Scientist: How does a small protein grip a site that mixes exposed strand edges, greasy side chains and acidic loops? The target is the bacterial biotin carboxyl carrier protein of acetyl-CoA carboxylase.

Its sequence is: MWKDKLKEVIYILENSDINEIEVRFWFRKIKVTKKPPIINSDISNLSPNIVTSSPDQPTISKEKEDVIAPKEDANTFTVRSPMPGTFYSSPDPDSDSFIHINDSLNEGDTMCIVEAMKIMNEIQCERSGTVKEILVEDGNPVEFDQPLFILNCSS

The starting 65-residue minibinder is: GYYPDVEAYYEVYRRDGVWYVTFYSRRGPLYVRALFEVGDERPSYYEVRRRQRESRRVFYILFNQ

Structure prediction before any mutation:
Amino acid sequence: MWKDKLKEVIYILENSDINEIEVRFWFRKIKVTKKPPIINSDISNLSPNIVTSSPDQPTISKEKEDVIAPKEDANTFTVRSPMPGTFYSSPDPDSDSFIHINDSLNEGDTMCIVEAMKIMNEIQCERSGTVKEILVEDGNPVEFDQPLFILNCSS
Amino acid sequence: GYYPDVEAYYEVYRRDGVWYVTFYSRRGPLYVRALFEVGDERPSYYEVRRRQRESRRVFYILFNQ
């Protein structure tokens, strides 16, 4: 059981950029480090109990539905930031942006990330539609309720 | 991919001239932590985001064992 867990952790380390994985279950601990020159880490119980921050629920706790006001002749929906933070249009600099103008989106598609206070919040599309405008540039600060995107939606 | 159910908190710190990023999450009695050794320079925000995404994927696998 724990030996199977250990093998899985080693496999993950060998197939990722992670240098160390620690898994605790109650009072049992597995910690594996991928670092030359030592691979044979004693499965050690030397970890001090370091509490860096209390575990918390997500801080996203706002649910206000705007009145869906766009009529067929307006057929637009504005996506707004649920929090202040920094806007990122892609998951990393080596990746394409999550979305581009004229992309068709489905409910649940990721549109951007807003990062604040060590938490990265993915902003997901709530309605199917087509991207009409992108109102914020990558890396720029955004405020609560600031417009980020304009979508063309069919009802 | 899309991995909606795992939140990974993170810390960036320097020790002995090397920068590290660590990510961690907890589900019930199960606690997981992943550490990345970055190097001599502070990781950029994009580097942190990439590693956070990788950590969330790994944690999802570990939590769903």

Colleague: It has to satisfy backbone hydrogen bonds, cover nonpolar surface and accommodate charge all at once. Every structure and outcome here is computed, so each is plausible but untested by experiment.

Scientist: Take D5->Y and E7->P in the binder's first strand, with Q52->Y in its helix. D5 and E7 have no lasting partners, and Q52 grazes target M120.

Colleague: The modelled interaction gets stronger, and this mutant becomes the parent for further edits. Y52 lies against target I113 and M120 and hydrogen-bonds to E122, while Y5 meets target N121 and P7 makes only glancing contact. The binder shifts, pairing its A8 and Y10 backbones with target M120 and K118. Aromatic packing and strand pairing probably help, though no single edit can take the credit.

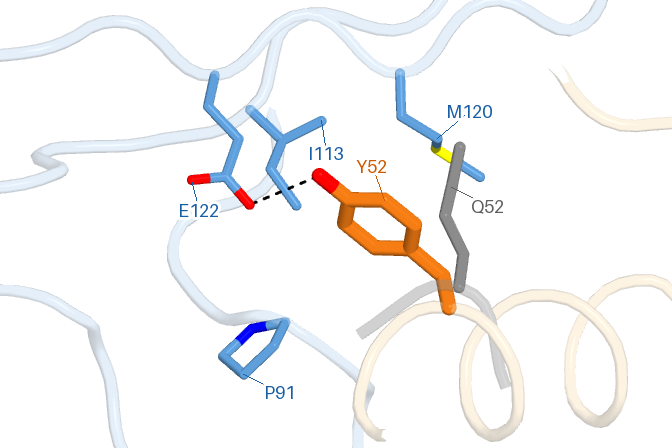
Q52->Y near target I113, M120 and E122, with the old side chain gray, the new one orange and target residues blue. The close-ups each come from a single predicted structure, whose polar contacts are dashed; only those that persist from model to model count as bonds in the text.

Scientist: What about Y2->P with R33->S? Y2 brushes target E107 and E126, and R33, in the third strand, pairs backbones with target E22.

Colleague: The modelled interaction is about the same, so the parent stays. P2 finds no stable partner, while S33 keeps the backbone bond, which apparently needs no arginine.

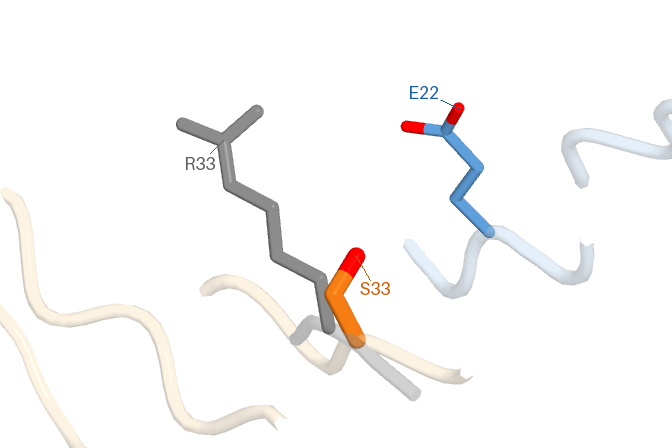
R33->S beside target E22.

Scientist: In the binder's helix, R50 rests against target D92. What does R50->E do?

Colleague: It weakens the modelled interaction and is dropped. E50 holds no contact, the binder moves, and its Y45 loses a hydrogen bond to target Y88. The acidic target loop probably repels the new carboxylate.

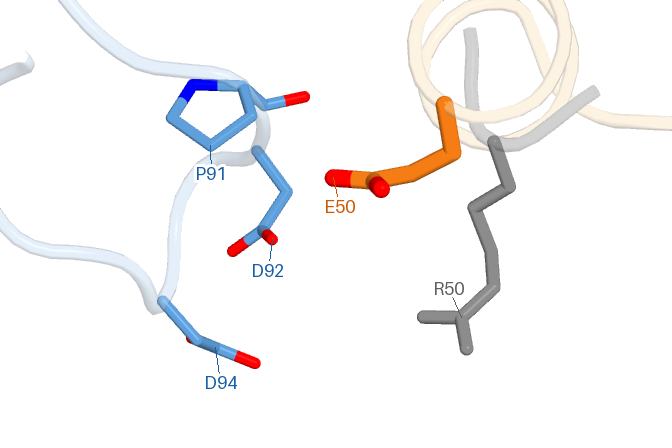
R50->E near target P91, D92 and D94.

Scientist: And E37->I? That third-strand glutamate has a backbone hydrogen bond to target N19.

Colleague: Modelled strength holds level, and the parent is retained. I37 keeps the bond and adds packing against target N19, but a polar amide may offer little reward for hydrophobic contact.

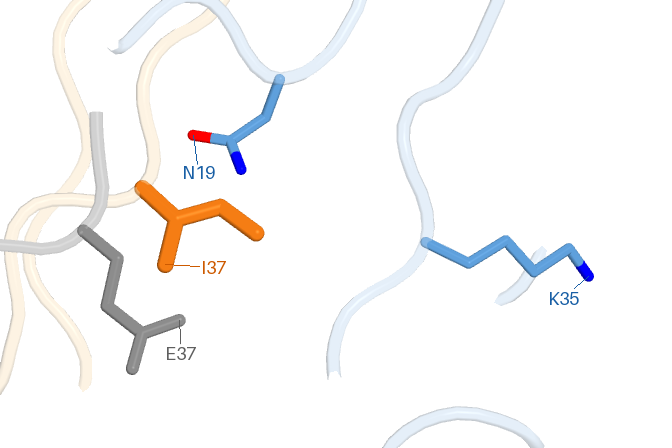
E37->I with target N19 and K35.

Scientist: Consider Y5->E with P7->T. Y5 leans on target N121, and P7 skims target I119, M120 and N121.

Colleague: There is no appreciable change in the modelled interaction, so neither is kept. Both new residues hydrogen-bond to target N121, perhaps an even trade for the aromatic packing.

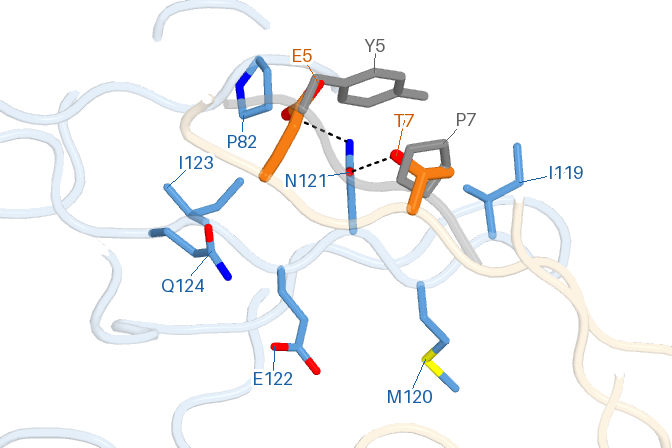
Y5->E and P7->T along target I119 through Q124.

Scientist: How about P4->H with Y5->F? In the first strand, P4 only just reaches target Q124, while Y5 contacts target N121.

Colleague: The modelled interaction strengthens, and both pass into the parent. H4 makes a backbone hydrogen bond to target Q124, and F5 lightly touches target E122 and Q124. Proline lacks a backbone NH, so replacing it may favor strand pairing, although the two edits aren't separated.

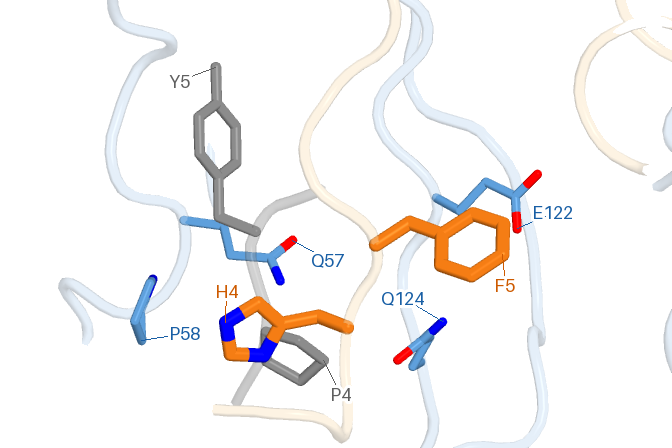
P4->H and Y5->F near target E122 and Q124.

Scientist: Helix residue E54 contacts target S16, D17 and I18, bonding to the D17 backbone despite their like charges. What happens with E54->L?

Colleague: The modelled interaction is essentially unchanged, and the parent keeps E54. L54 sits against target S16 and I18. Relief from repulsion may offset the lost hydrogen bond.

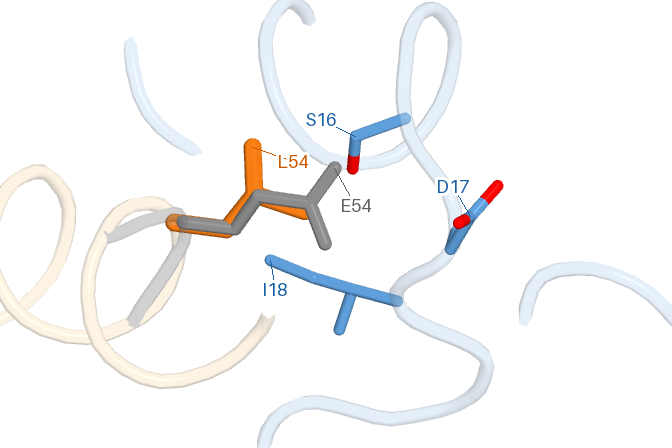
E54->L beside target S16, D17 and I18.

Scientist: And R49->Y? This helix arginine lies along target Y88, D92 and P93 and hydrogen-bonds to the S90 backbone.

Colleague: The modelled interaction gets much weaker, so R49 stays. Y49 contacts target P91, I113, M120 and E122 instead. The binder repositions, separating its R50 from target D92 and its Y52 from target I113. The ring may abandon the acidic loop and compete for Y52's patch.

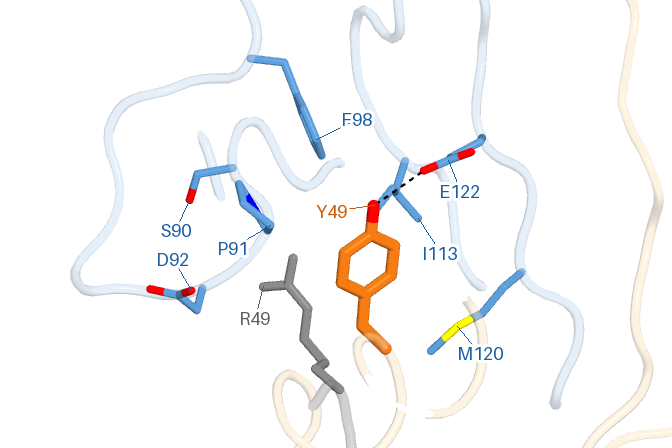
R49->Y among target P91, I113, M120 and E122.

Scientist: Loop residue P29 touches target F25 and W26 and shares a backbone bond with W26. What of P29->Q?

Colleague: That gives a stronger modelled interaction and a new parent. Q29 keeps the same contacts, while binder Y2 gains packing with target F77 and R127 and a backbone bond to E126. The local contacts don't explain the gain; a more flexible loop might let the binder settle differently.

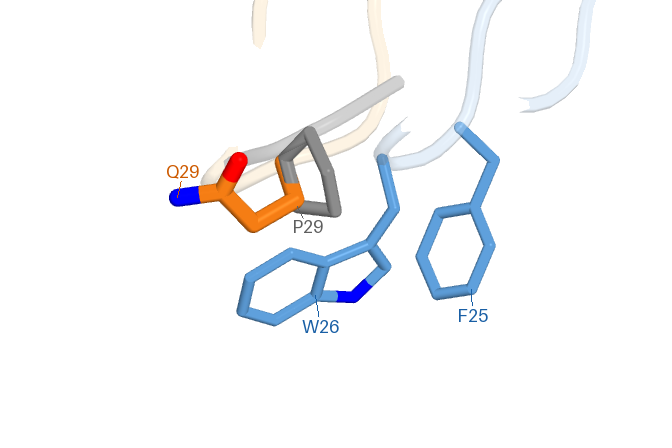
P29->Q beside target F25 and W26.

Scientist: Suppose F5->G, Q29->P and L35->E come together. F5 now rests on target P82 and I123, and Q29 on target F25 and W26. Third-strand L35 pairs backbones with target N19 and E20 and covers E20.

Colleague: The modelled interaction is far weaker, and the parent stands. G5 gives up that packing, P29 lacks the backbone bond here, and E35 keeps its pairing but brings negative charge beside target E20. The binder also shifts. Lost nonpolar contact and repulsion are both plausible causes, but their shares are unknown.

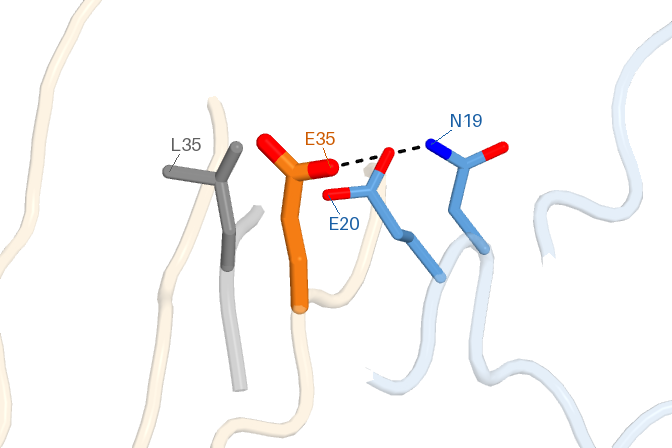
L35->E with target N19 and E20.

Scientist: First-strand A8 pairs its backbone with target M120. How does A8->R fare?

Colleague: Modelled strength falls sharply, so alanine remains. R8 keeps the bond, but the binder moves and its Y2 loses target F77, E126 and R127. A long, charged side chain may not fit the parent's arrangement.

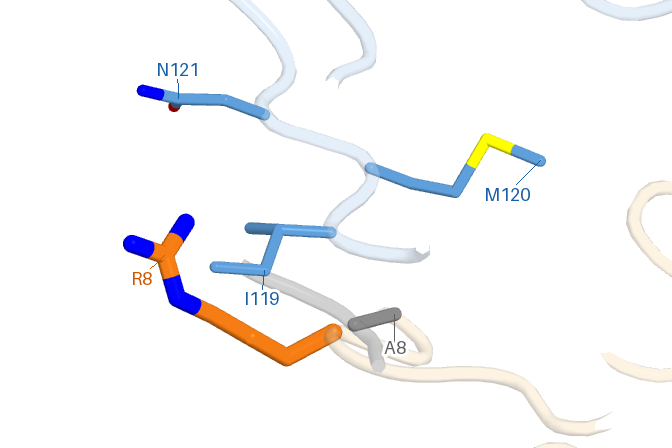
A8->R near target I119, M120 and N121.

Scientist: Near the binder's C terminus, N64 has a backbone hydrogen bond to target K5. What about N64->Q?

Colleague: The modelled interaction gets stronger, making this mutant the parent. Q64 keeps the same bond, and binder R33 gains a salt bridge with target E20. That may contribute, but nothing at position 64 accounts for the result.

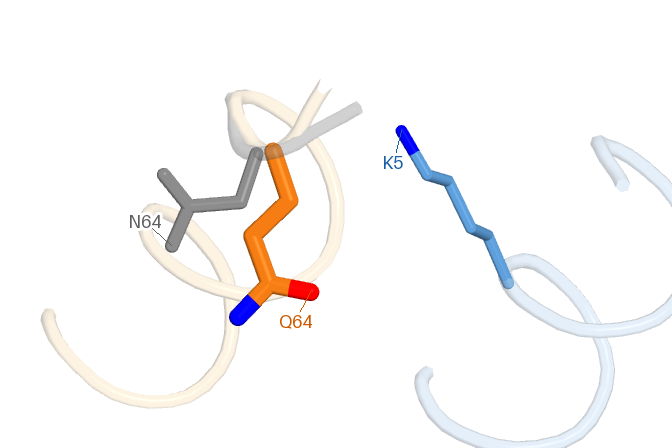
N64->Q beside target K5.

Scientist: Take A34->I with R53->H. Third-strand A34 grazes target I18 and E20, while helix residue R53 lies on target P91 and forms a salt bridge with D92.

Colleague: Together they greatly weaken the modelled interaction, and neither is carried forward. I34 packs against target I18. H53 keeps its neighbors but trades the salt bridge for a hydrogen bond, and binder Y2 loses contacts. Losing positive charge is a likely cost, though bulk at 34 could also matter.

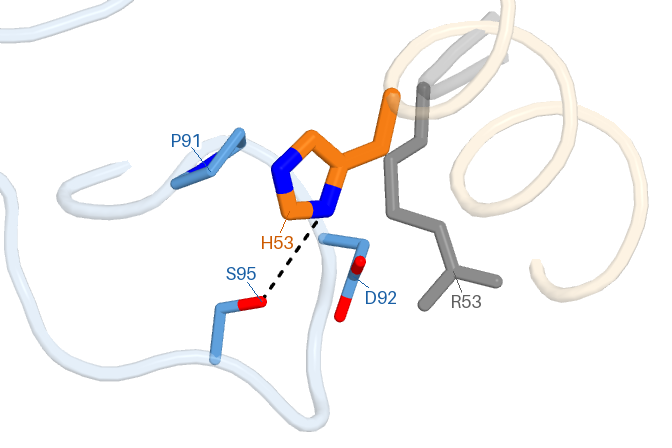
R53->H near target P91, D92 and S95.

Scientist: And V6->I with Q29->R? First-strand V6 pairs with target E122 and touches Q124, while Q29 holds target F25 and W26.

Colleague: The modelled interaction gets weaker, leaving the parent in place. I6 preserves valine's contacts, whereas R29 still touches target W26 but loses F25 and the backbone bond. That points toward the loop edit without isolating it.

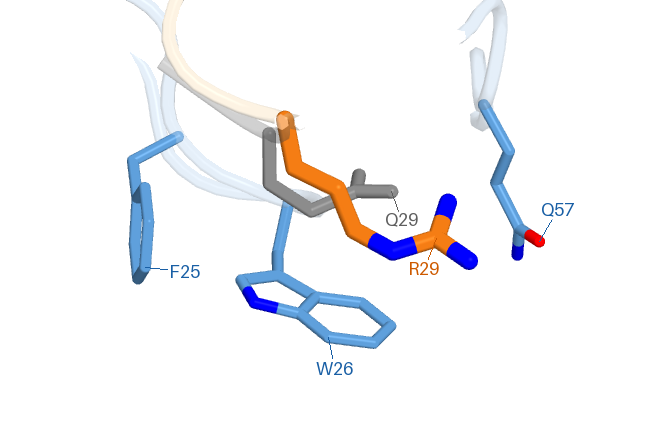
Q29->R with target F25 and W26.

Scientist: What about Y45->R with R49->W? Helix residue Y45 hydrogen-bonds to target Y88 and E115 and touches M120, while R49 lines the target loop around D92.

Colleague: This mutant's modelled interaction is much weaker, and it is set aside. R45 retains only packing with target Y88, and W49 meets target P91, F98, I113 and M120 as the binder shifts. This echoes tyrosine at 49, suggesting that rings favor another patch, though Y45's lost bonds may count too.

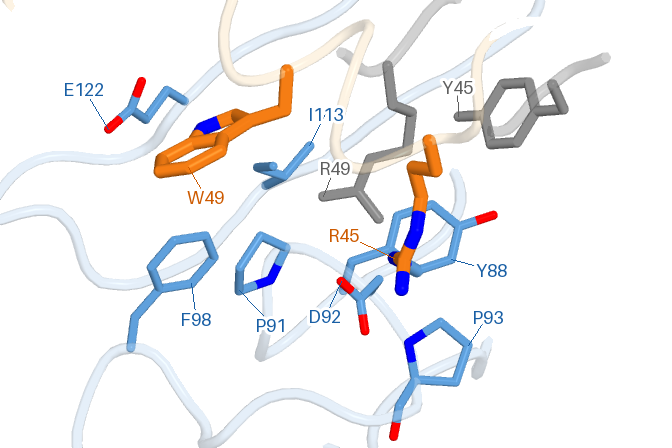
Y45->R and R49->W among target Y88, P91, F98 and I113.

Scientist: Consider Y3->F, F36->L and E54->L. First-strand Y3 contacts target V79 and I123 and bonds to the R80 backbone. Third-strand F36 covers target D17 and I18, and E54 touches target S16 through I18.

Colleague: The modelled interaction weakens greatly, so the parent is kept. F3 merely brushes target Q124, L36 keeps only target I18, and L54 scarcely reaches the target in the shifted complex. Removing Y3's hydroxyl may unfasten the binder's N terminus. E54->L alone is neutral in an earlier parent, which casts suspicion on the other two edits or the combination.

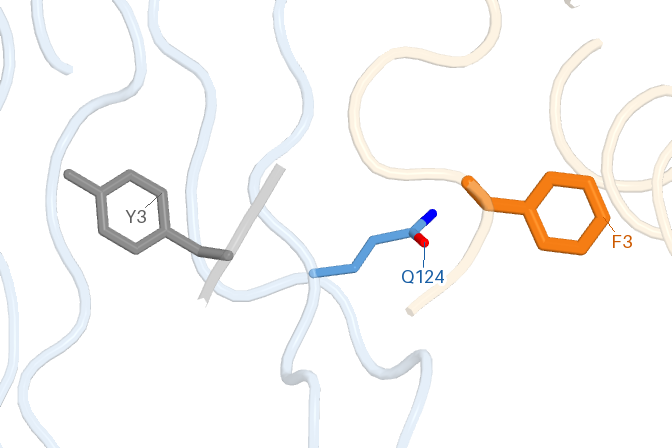
Y3->F near target Q124.

Scientist: Which design comes out best overall?

Colleague: The current parent, whose modelled interaction is far stronger than the start's, with a confidently predicted interface. Its net edits are P4->H, D5->F, E7->P, P29->Q, Q52->Y and N64->Q.

Its sequence is: GYYHFVPAYYEVYRRDGVWYVTFYSRRGQLYVRALFEVGDERPSYYEVRRRYRESRRVFYILFQQ

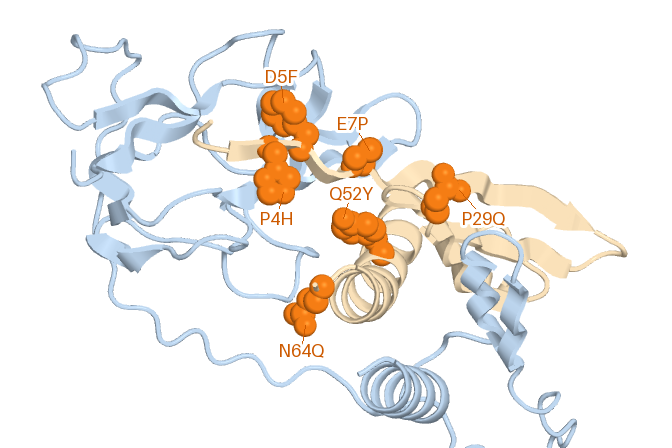
The final complex, with the target pale blue, the binder pale orange and side chains that differ from the start as orange spheres.

Scientist: So what does this target want from a binder?

Colleague: The predictions favor backbone pairing along two edges: binder positions 2 to 10 with target K118 to E126, and binder positions 29 to 37 with target N19 to W26. The favored first strand has tyrosine at 3, histidine rather than proline at 4, phenylalanine at 5 and a small alanine at 8, though only the preference at 8 is isolated. Glutamine is preferred at 29 and 64 for unclear reasons, while 33 and 37 tolerate the substitutions tried.

On the binder's helix, the predictions favor tyrosines at 45 and 52, which combine packing around target M120 with hydrogen bonds, and arginines at 49, 50 and 53 facing the loop around target D92. They argue against a ring at 49, an acid at 50 and arginine at 8. Less certainly, since these edits come in groups, they discourage glycine at 5, arginine at 29 or 45, an acid at 35, histidine at 53, and losing Y3's hydroxyl or F36's ring.